# Designing a minibinder for a HicB-family protein from Lachnospira

How can a helical protein cover exposed hydrophobic side chains on a β-strand and a neighboring helix while accommodating the charged residues around them? Burying nonpolar surface is generally favorable, but polar groups that lose their water need new partners. This site poses that problem on a predicted nuclease of the RNase H fold, HicB family, from Lachnospira.

Target sequence, possibly a single domain: MKSVDYYNDLPYKVRIIPNKTKDTFTVAYPELPEVISEGKTIEEALNKAKKAKYEWLSLAVKNGTKIVEPD

Starting minibinder, 91 residues: MITSEEVEELLDKYDLAYIIAQSENKVGIVNGFLEAIDYAIEEGIPVEKVAKGIIDFVKETIDASKLSPEKKEKFLKKYEEFKKEIEKLLQ

Computed backbone of the complex, before any changes:
């Protein structure tokens, strides 16, 4: 069984989206669709997304949920 | 106007792609920045905040690396040249 750290280090695609109508940025992992965050700076949004990714992966490993791996 | 191709070329020119490639998840993040530059250009969104984001990310990556202080200083010098070139392209 693979660990959370194994999945956390994989090169999941990261999508950084400057919002056109708000002064904010969205960061998402398209291969981990539950993981999406927003922040006033890219740094803020990215840090939130990294934390959410780790938490989602931790729960998925604990519960035996299937985790998609990036190509 | 700055392009994602120019940013990628500058990362290679200053050996900063090497430092980033030491972690596979950081490669994914850099690709996200490159795509965000393309998106900002296509949508007519000011690219400066995206460019600042990648400048900060490269610095953070060097700072957090496990390189010796001598190697960190060498890469920080390369980082400063990279930053100057990015800022020049933003003018």
């Amino acid at each position: 069984m693979k660990s959370v750290d194994y999945y956390n280090d994989l090169p999941y695609k990261v999508r950084i989206i400057p919002n056109k109508t708000k002064d904010t940025f969205t960061v998402a992992y398209p291969e981990l669709p539950e993981v999406i965050s927003e922040g006033k700076t890219i740094e803020e949004a990215l840090n939130k997304a990294k934390k959410a990714k780790y938490e989602w992966l931790s729960l998925a490993v604990k519960n035996g949920t299937k985790i998609v791996e990036p190509d | 106007m700055i392009t994602s191709e120019e940013v990628e070329e500058l990362l290679d020119k200053y050996d900063l792609a090497y430092i980033i490639a030491q972690s596979e998840n950081k490669v994914g993040i850099v690709n996200g920045f490159l795509e965000a530059i393309d998106y900002a250009i296509e949508e007519g969104i000011p690219v400066e905040k995206v460019a600042k984001g990648i400048i900060d990310f490269v610095k953070e990556t060097i700072d957090a690396s496990k390189l010796s202080p001598e190697k960190k200083e060498k890469f920080l010098k390369k980082y400063e040249e990279f930053k100057k070139e990015i800022e020049k392209l933003l003018q």

All structures and outcomes here come from computational prediction, with no experimental test behind them.

Initially, binder helix 3 lies against target Ile16, Ile17, Pro18, Ile42 and Leu46, while helix 4 reaches target Asp23, Phe25 and Ile42. Each round makes one binder substitution in the best design so far, called the template, and is judged against it.

## Helix 5 and the face of helix 3

Round 1 makes p.Glu87Asp, and predicted binding is essentially unchanged. Neither acid at this helix 5 position keeps a steady contact with the target. The template retains Glu87.

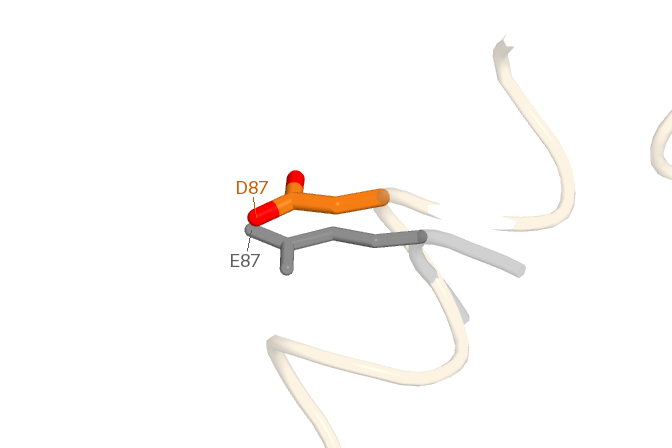
The site of p.Glu87Asp has no target residue near enough to draw; close-ups show the old side chain in gray, the new in orange and target residues in blue. These views use one predicted model apiece and draw its polar contacts as dashes; the text follows the consensus of the predictions, so the two can differ.

In round 2, p.Tyr39Phe is computed to be neutral. Both rings rest against target Ile17 and Pro18, suggesting that the hydroxyl adds little. Tyr39 stays.

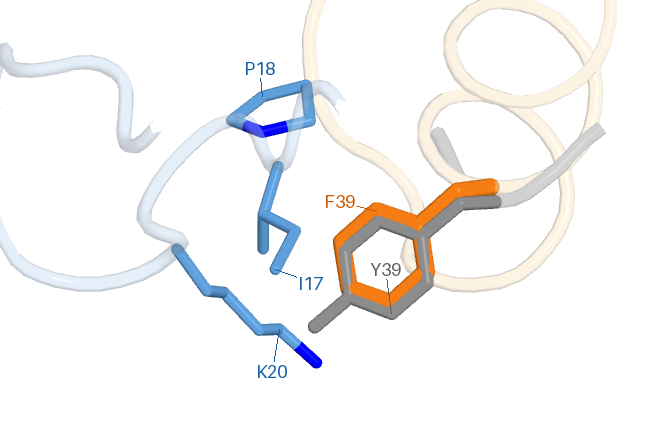
The p.Tyr39Phe substitution is shown with target Ile17, Pro18 and Lys20.

With p.Phe33Leu in round 3, predicted affinity increases. Like phenylalanine, leucine contacts target Ile16 and Ile42, bridging strand and helix, and binder Glu60 now meets target Glu43. A smaller, more flexible side chain may fit better between the two isoleucines. Leu33 enters the template.

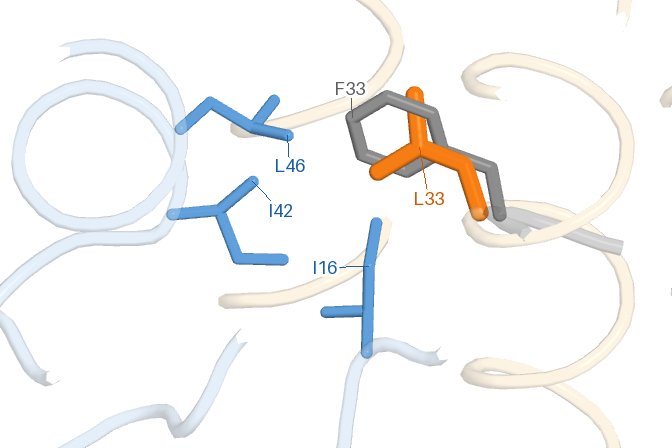
Target Ile16, Ile42 and Leu46 surround p.Phe33Leu.

Round 4 introduces p.Ala36Leu, and predicted binding is weaker. Alanine touches target Ile16, whereas leucine also reaches Ile17 and Pro18. However, the binder shifts, trading contacts elsewhere: its Val50, for example, leaves target Ile42 for Pro18. The extra bulk probably disturbs a close fit, and Ala36 is retained.

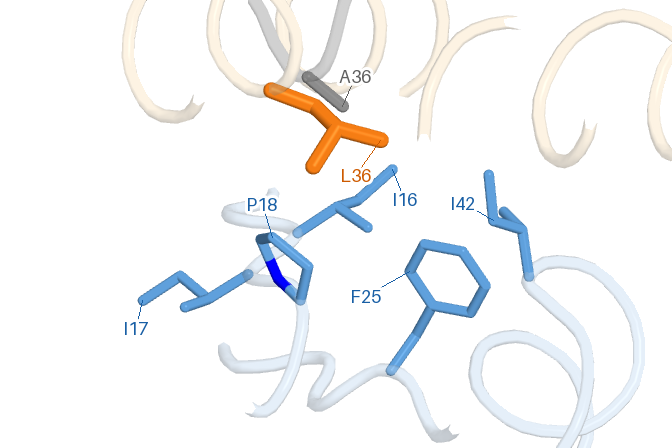
The p.Ala36Leu substitution appears with target Ile16, Ile17, Pro18, Phe25 and Ile42.

For p.Gly32Tyr in round 5, predicted affinity holds roughly steady. Glycine only grazes target Val14 and Ile16, while tyrosine lies against both. The binder moves, and its Lys49 exchanges a salt bridge with target Asp23 for hydrogen bonds to the backbone of Asn19 and Lys22. Gains and losses may cancel, and the template keeps glycine.

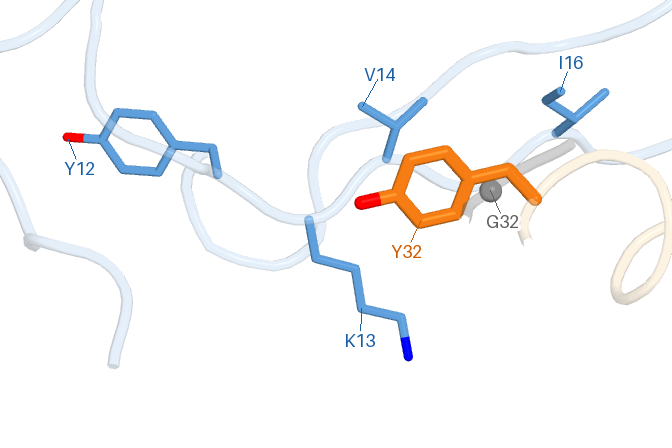
Target Tyr12, Lys13, Val14 and Ile16 are drawn around p.Gly32Tyr.

## Helix 4 and the margins of helix 3

Round 6, p.Gly53Ala, is computed to be favorable. Glycine in helix 4 scarcely reaches target Ile42, but alanine nestles against both Ile42 and Phe25. Binder Phe57 also gains contact with target Ile42 and Glu43, while Val50 moves from Ile42 to Pro18. The methyl group plausibly fills a small gap, and alanine generally stabilizes helices relative to glycine. The template now carries Leu33 and Ala53.

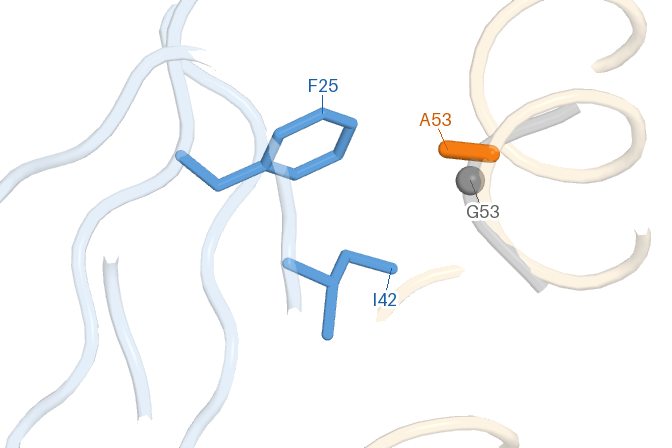
The p.Gly53Ala substitution is shown beside target Phe25 and Ile42, with the old binder overlaid on the new pose.

Predicted affinity decreases with p.Glu35Val in round 7. Glutamate brushes target Val14 and Arg15, whereas valine has no lasting partner. The binder shifts, separating its Leu33 from target Ile42 and its Tyr39 from Ile17 and Pro18. Valine's poor helix propensity, or the loss of negative charge near the arginine, may be responsible. Glu35 remains.

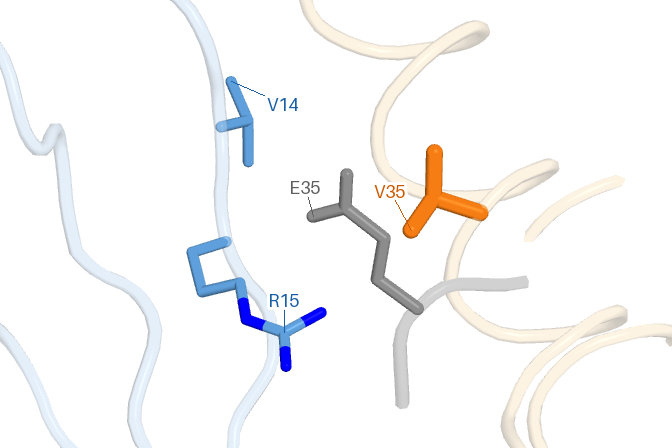
Target Val14 and Arg15 accompany p.Glu35Val.

Round 8 tests p.Glu60Leu and leaves predicted binding about the same. Leucine preserves the contact with target Glu43 and removes a close pairing of negative charges. That repulsion apparently costs little, so Glu60 stays.

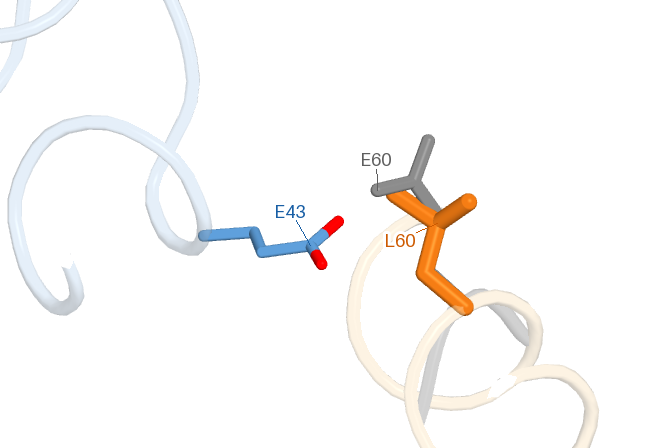
The p.Glu60Leu substitution is shown opposite target Glu43.

In round 9, p.Ala40Arg makes predicted binding much weaker. Both side chains make only glancing contact with target Pro18, so the contacts do not explain the loss. The template keeps Ala40.

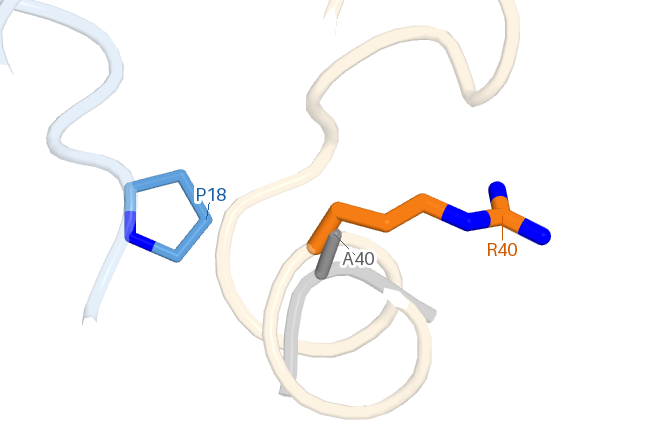
Target Pro18 is drawn beside p.Ala40Arg.

## The inner faces of helices 3 and 4

Round 10, p.Ala53Leu, is computed to be strongly unfavorable. Alanine sits against target Phe25 and Ile42, but with leucine the model cannot place the binder reliably. Together with the glycine result, this suggests room for a methyl group and little more. Ala53 is kept.

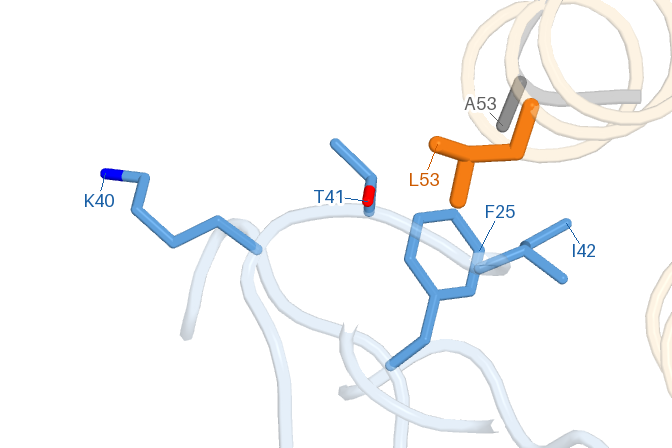
The p.Ala53Leu variant is overlaid on the template's pose, near target Phe25, Lys40, Thr41 and Ile42.

Predicted affinity decreases sharply with p.Gly32Lys in round 11. Glycine lies lightly against target Val14 and Ile16, and the lysine variant has no dependable binding geometry. Since tyrosine is tolerated in round 5, size alone is an unlikely cause. A positive charge may be ill-suited to this nonpolar patch near target Arg15. The substitution is discarded.

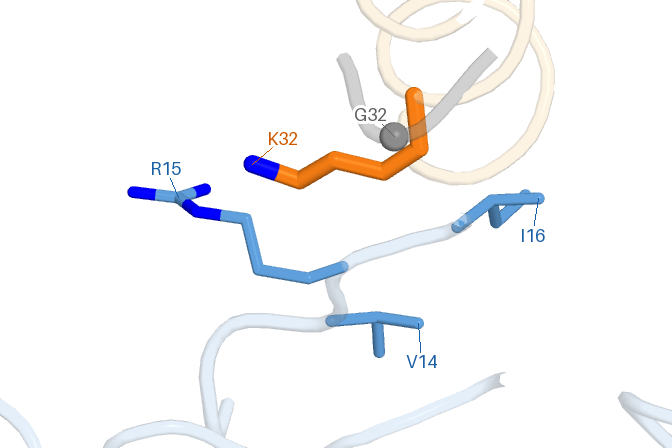
Target Val14, Arg15 and Ile16 are shown with p.Gly32Lys.

## The rim around target Pro18

Round 12 brings p.Lys49Thr, with little change in predicted binding. Lysine forms a salt bridge with target Asp23 and a hydrogen bond to the Lys22 backbone, while threonine maintains no contact. Such polar links compete with water, which may explain their small net value. Lys49 stays.

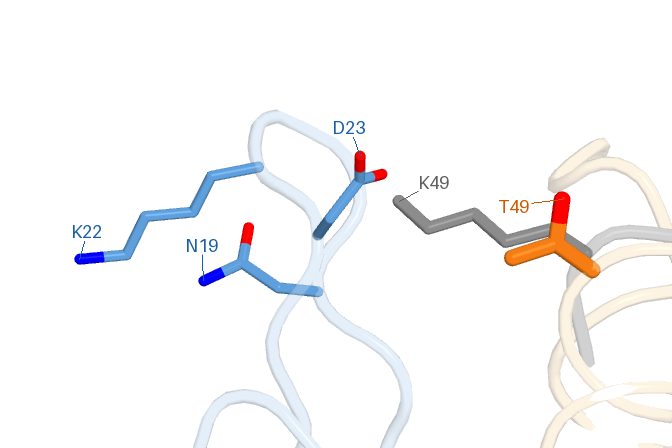
The p.Lys49Thr substitution appears with target Asn19, Lys22 and Asp23.

In round 13, p.Ile45Phe is computed to be unfavorable. Both versions of this loop residue contact target Pro18 and Lys20, but the ring comes with a shift of the binder. Binder residues 23 to 25 gain contacts with target Asp9 and Pro11, while Leu33 loses target Ile42, Tyr39 loses Ile17 and Val50 loses Pro18. This seems a poor exchange for hydrophobic packing, and Ile45 is retained.

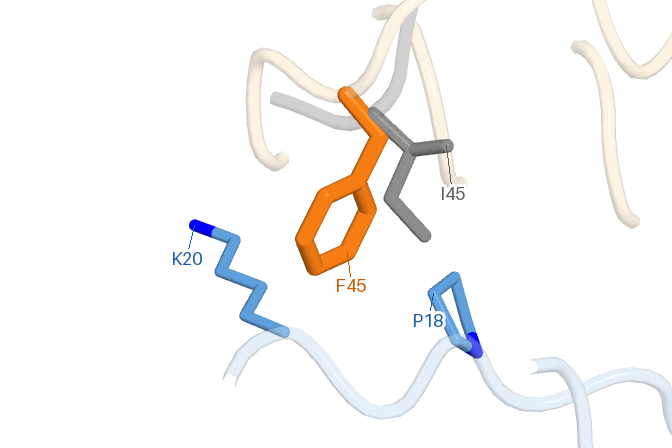
Target Pro18 and Lys20 are drawn with p.Ile45Phe, the old binder being overlaid on the new pose.

Round 14 repeats p.Tyr39Phe, now with Leu33 and Ala53 present, and predicted affinity is again about level. Either ring covers target Ile17 and Pro18. The template keeps tyrosine.

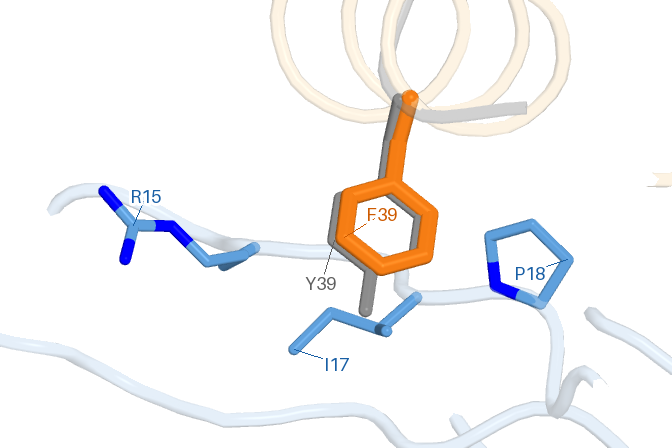
The p.Tyr39Phe substitution is shown with target Arg15, Ile17 and Pro18.

## Opposite target Ile16 and Ile42

Predicted binding is far weaker with p.Ala36Ser in round 15. Alanine contacts target Ile16, whereas the serine variant yields no trustworthy arrangement of the two chains. Serine is scarcely larger, so the cost may lie in burying its hydroxyl or in its lower helix propensity. Ala36 remains.

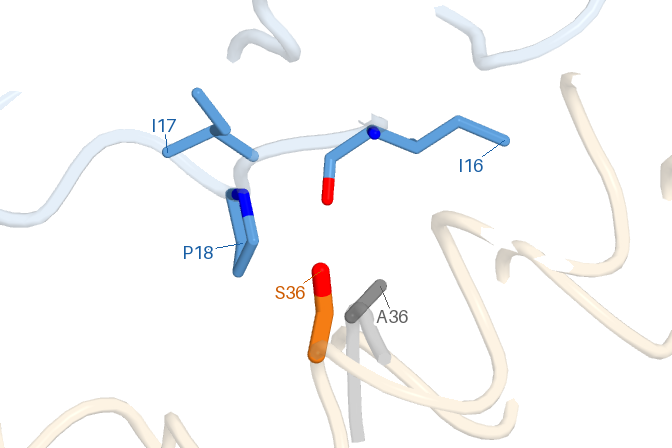
The p.Ala36Ser variant is overlaid on the template's pose beside target Ile16, Ile17 and Pro18.

Round 16 makes p.Gly32Ala, and predicted affinity increases. Glycine's faint touch on target Val14 and Ile16 becomes firm packing. A methyl group appears to cover this patch without the repositioning seen with tyrosine or the charge of lysine, and it may also steady helix 3. Ala32 joins the template.

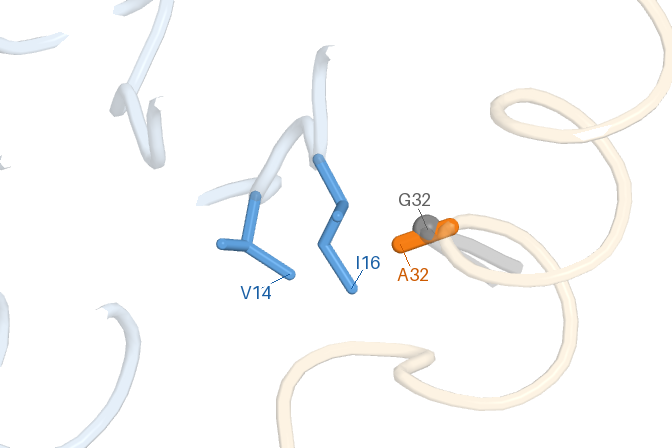
Target Val14 and Ile16 are shown facing p.Gly32Ala.

With p.Phe57Leu in round 17, predicted binding is weaker. Leucine keeps the ring's partners, target Ile42, Glu43 and Leu46, but probably covers them less fully. Elsewhere, binder Val27 loses target Val14, and binder Lys26 approaches the like-charged target Lys53. The exchange that is favorable at position 33 thus does not transfer here, and Phe57 stays.

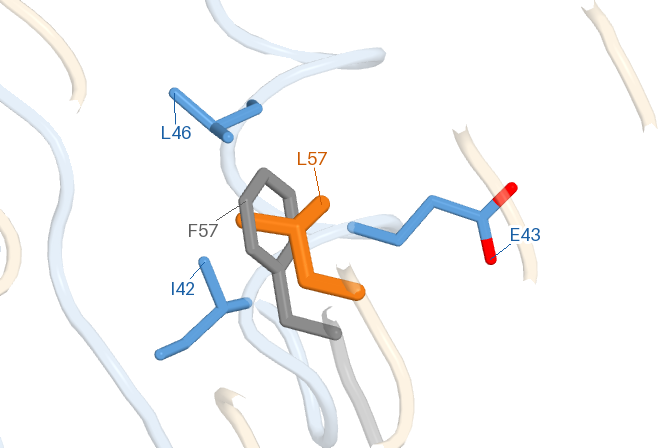
The p.Phe57Leu substitution is drawn with target Ile42, Glu43 and Leu46.

Round 18, p.Ala36Thr, is computed to be unfavorable. Threonine keeps alanine's contact with target Ile16, hydrogen bonds to its backbone and reaches Pro18, while binder Val27 loses target Val14. The hydrogen bond may partly repay burial of the hydroxyl, explaining a milder loss than with serine, but the branched side chain presumably fits less well than alanine. The template is unchanged.

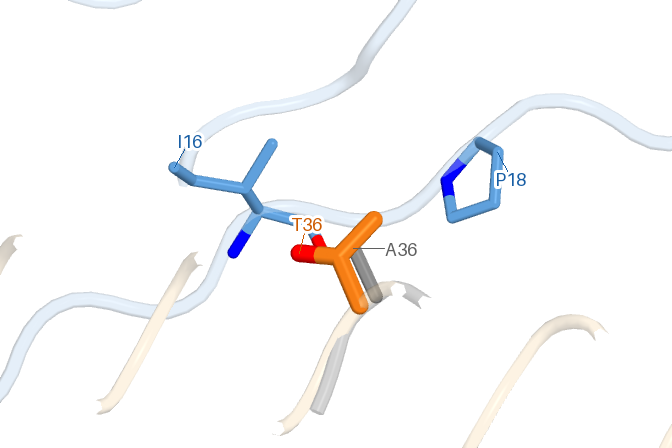
Target Ile16 and Pro18 appear beside p.Ala36Thr.

In round 19, predicted affinity decreases greatly with p.Ala36Asn. Where alanine rests on target Ile16, asparagine leaves the binder's placement uncertain. Its amide adds both bulk and polarity, the two likely liabilities at this position. Ala36 is kept.

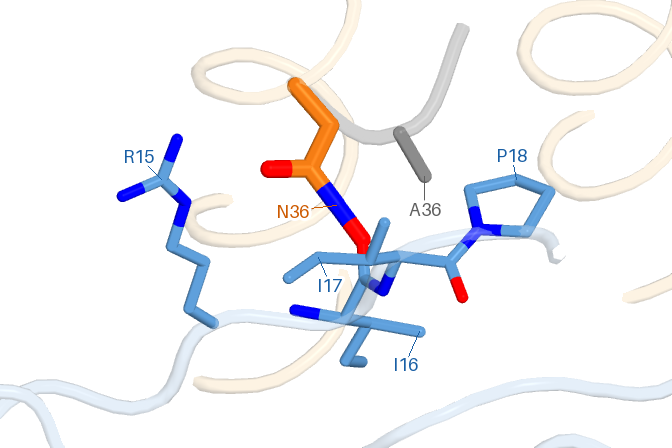
The p.Ala36Asn substitution is shown with target Arg15, Ile16, Ile17 and Pro18.

## The whole interface

The best design combines p.Gly32Ala, p.Phe33Leu and p.Gly53Ala. Its predicted binding is much stronger than that of the starting design, and its interface is modelled with confidence.

Final sequence: MITSEEVEELLDKYDLAYIIAQSENKVGIVNALLEAIDYAIEEGIPVEKVAKAIIDFVKETIDASKLSPEKKEKFLKKYEEFKKEIEKLLQ

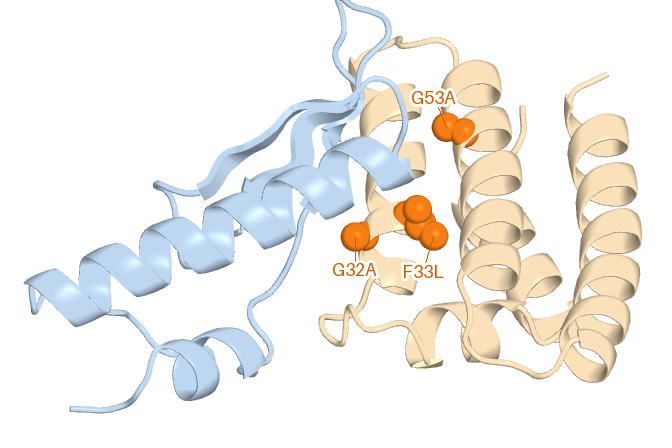
The final complex shows the target in pale blue and the binder in pale orange, with side chains that differ from the start as orange spheres.

The predictions favor a closely fitted nonpolar face on binder helices 3 and 4. Alanine is preferred at position 32 against target Val14 and Ile16, at 36 against Ile16, and at 53 against Phe25 and Ile42. Leucine at 33 bridges target Ile16 and Ile42, while position 57 favors the broader phenylalanine over target Ile42, Glu43 and Leu46. Around target Pro18, either tyrosine or phenylalanine serves at binder position 39, and isoleucine is preferred to phenylalanine at 45.

The predictions disfavor leucine at binder positions 36 and 53, polar side chains at 36, lysine at 32, arginine at 40 and valine at 35. The charges at 49 and 60 can each be replaced with little computed effect. At this site, snug hydrophobic packing appears to matter more than added bulk or polar links at the rim.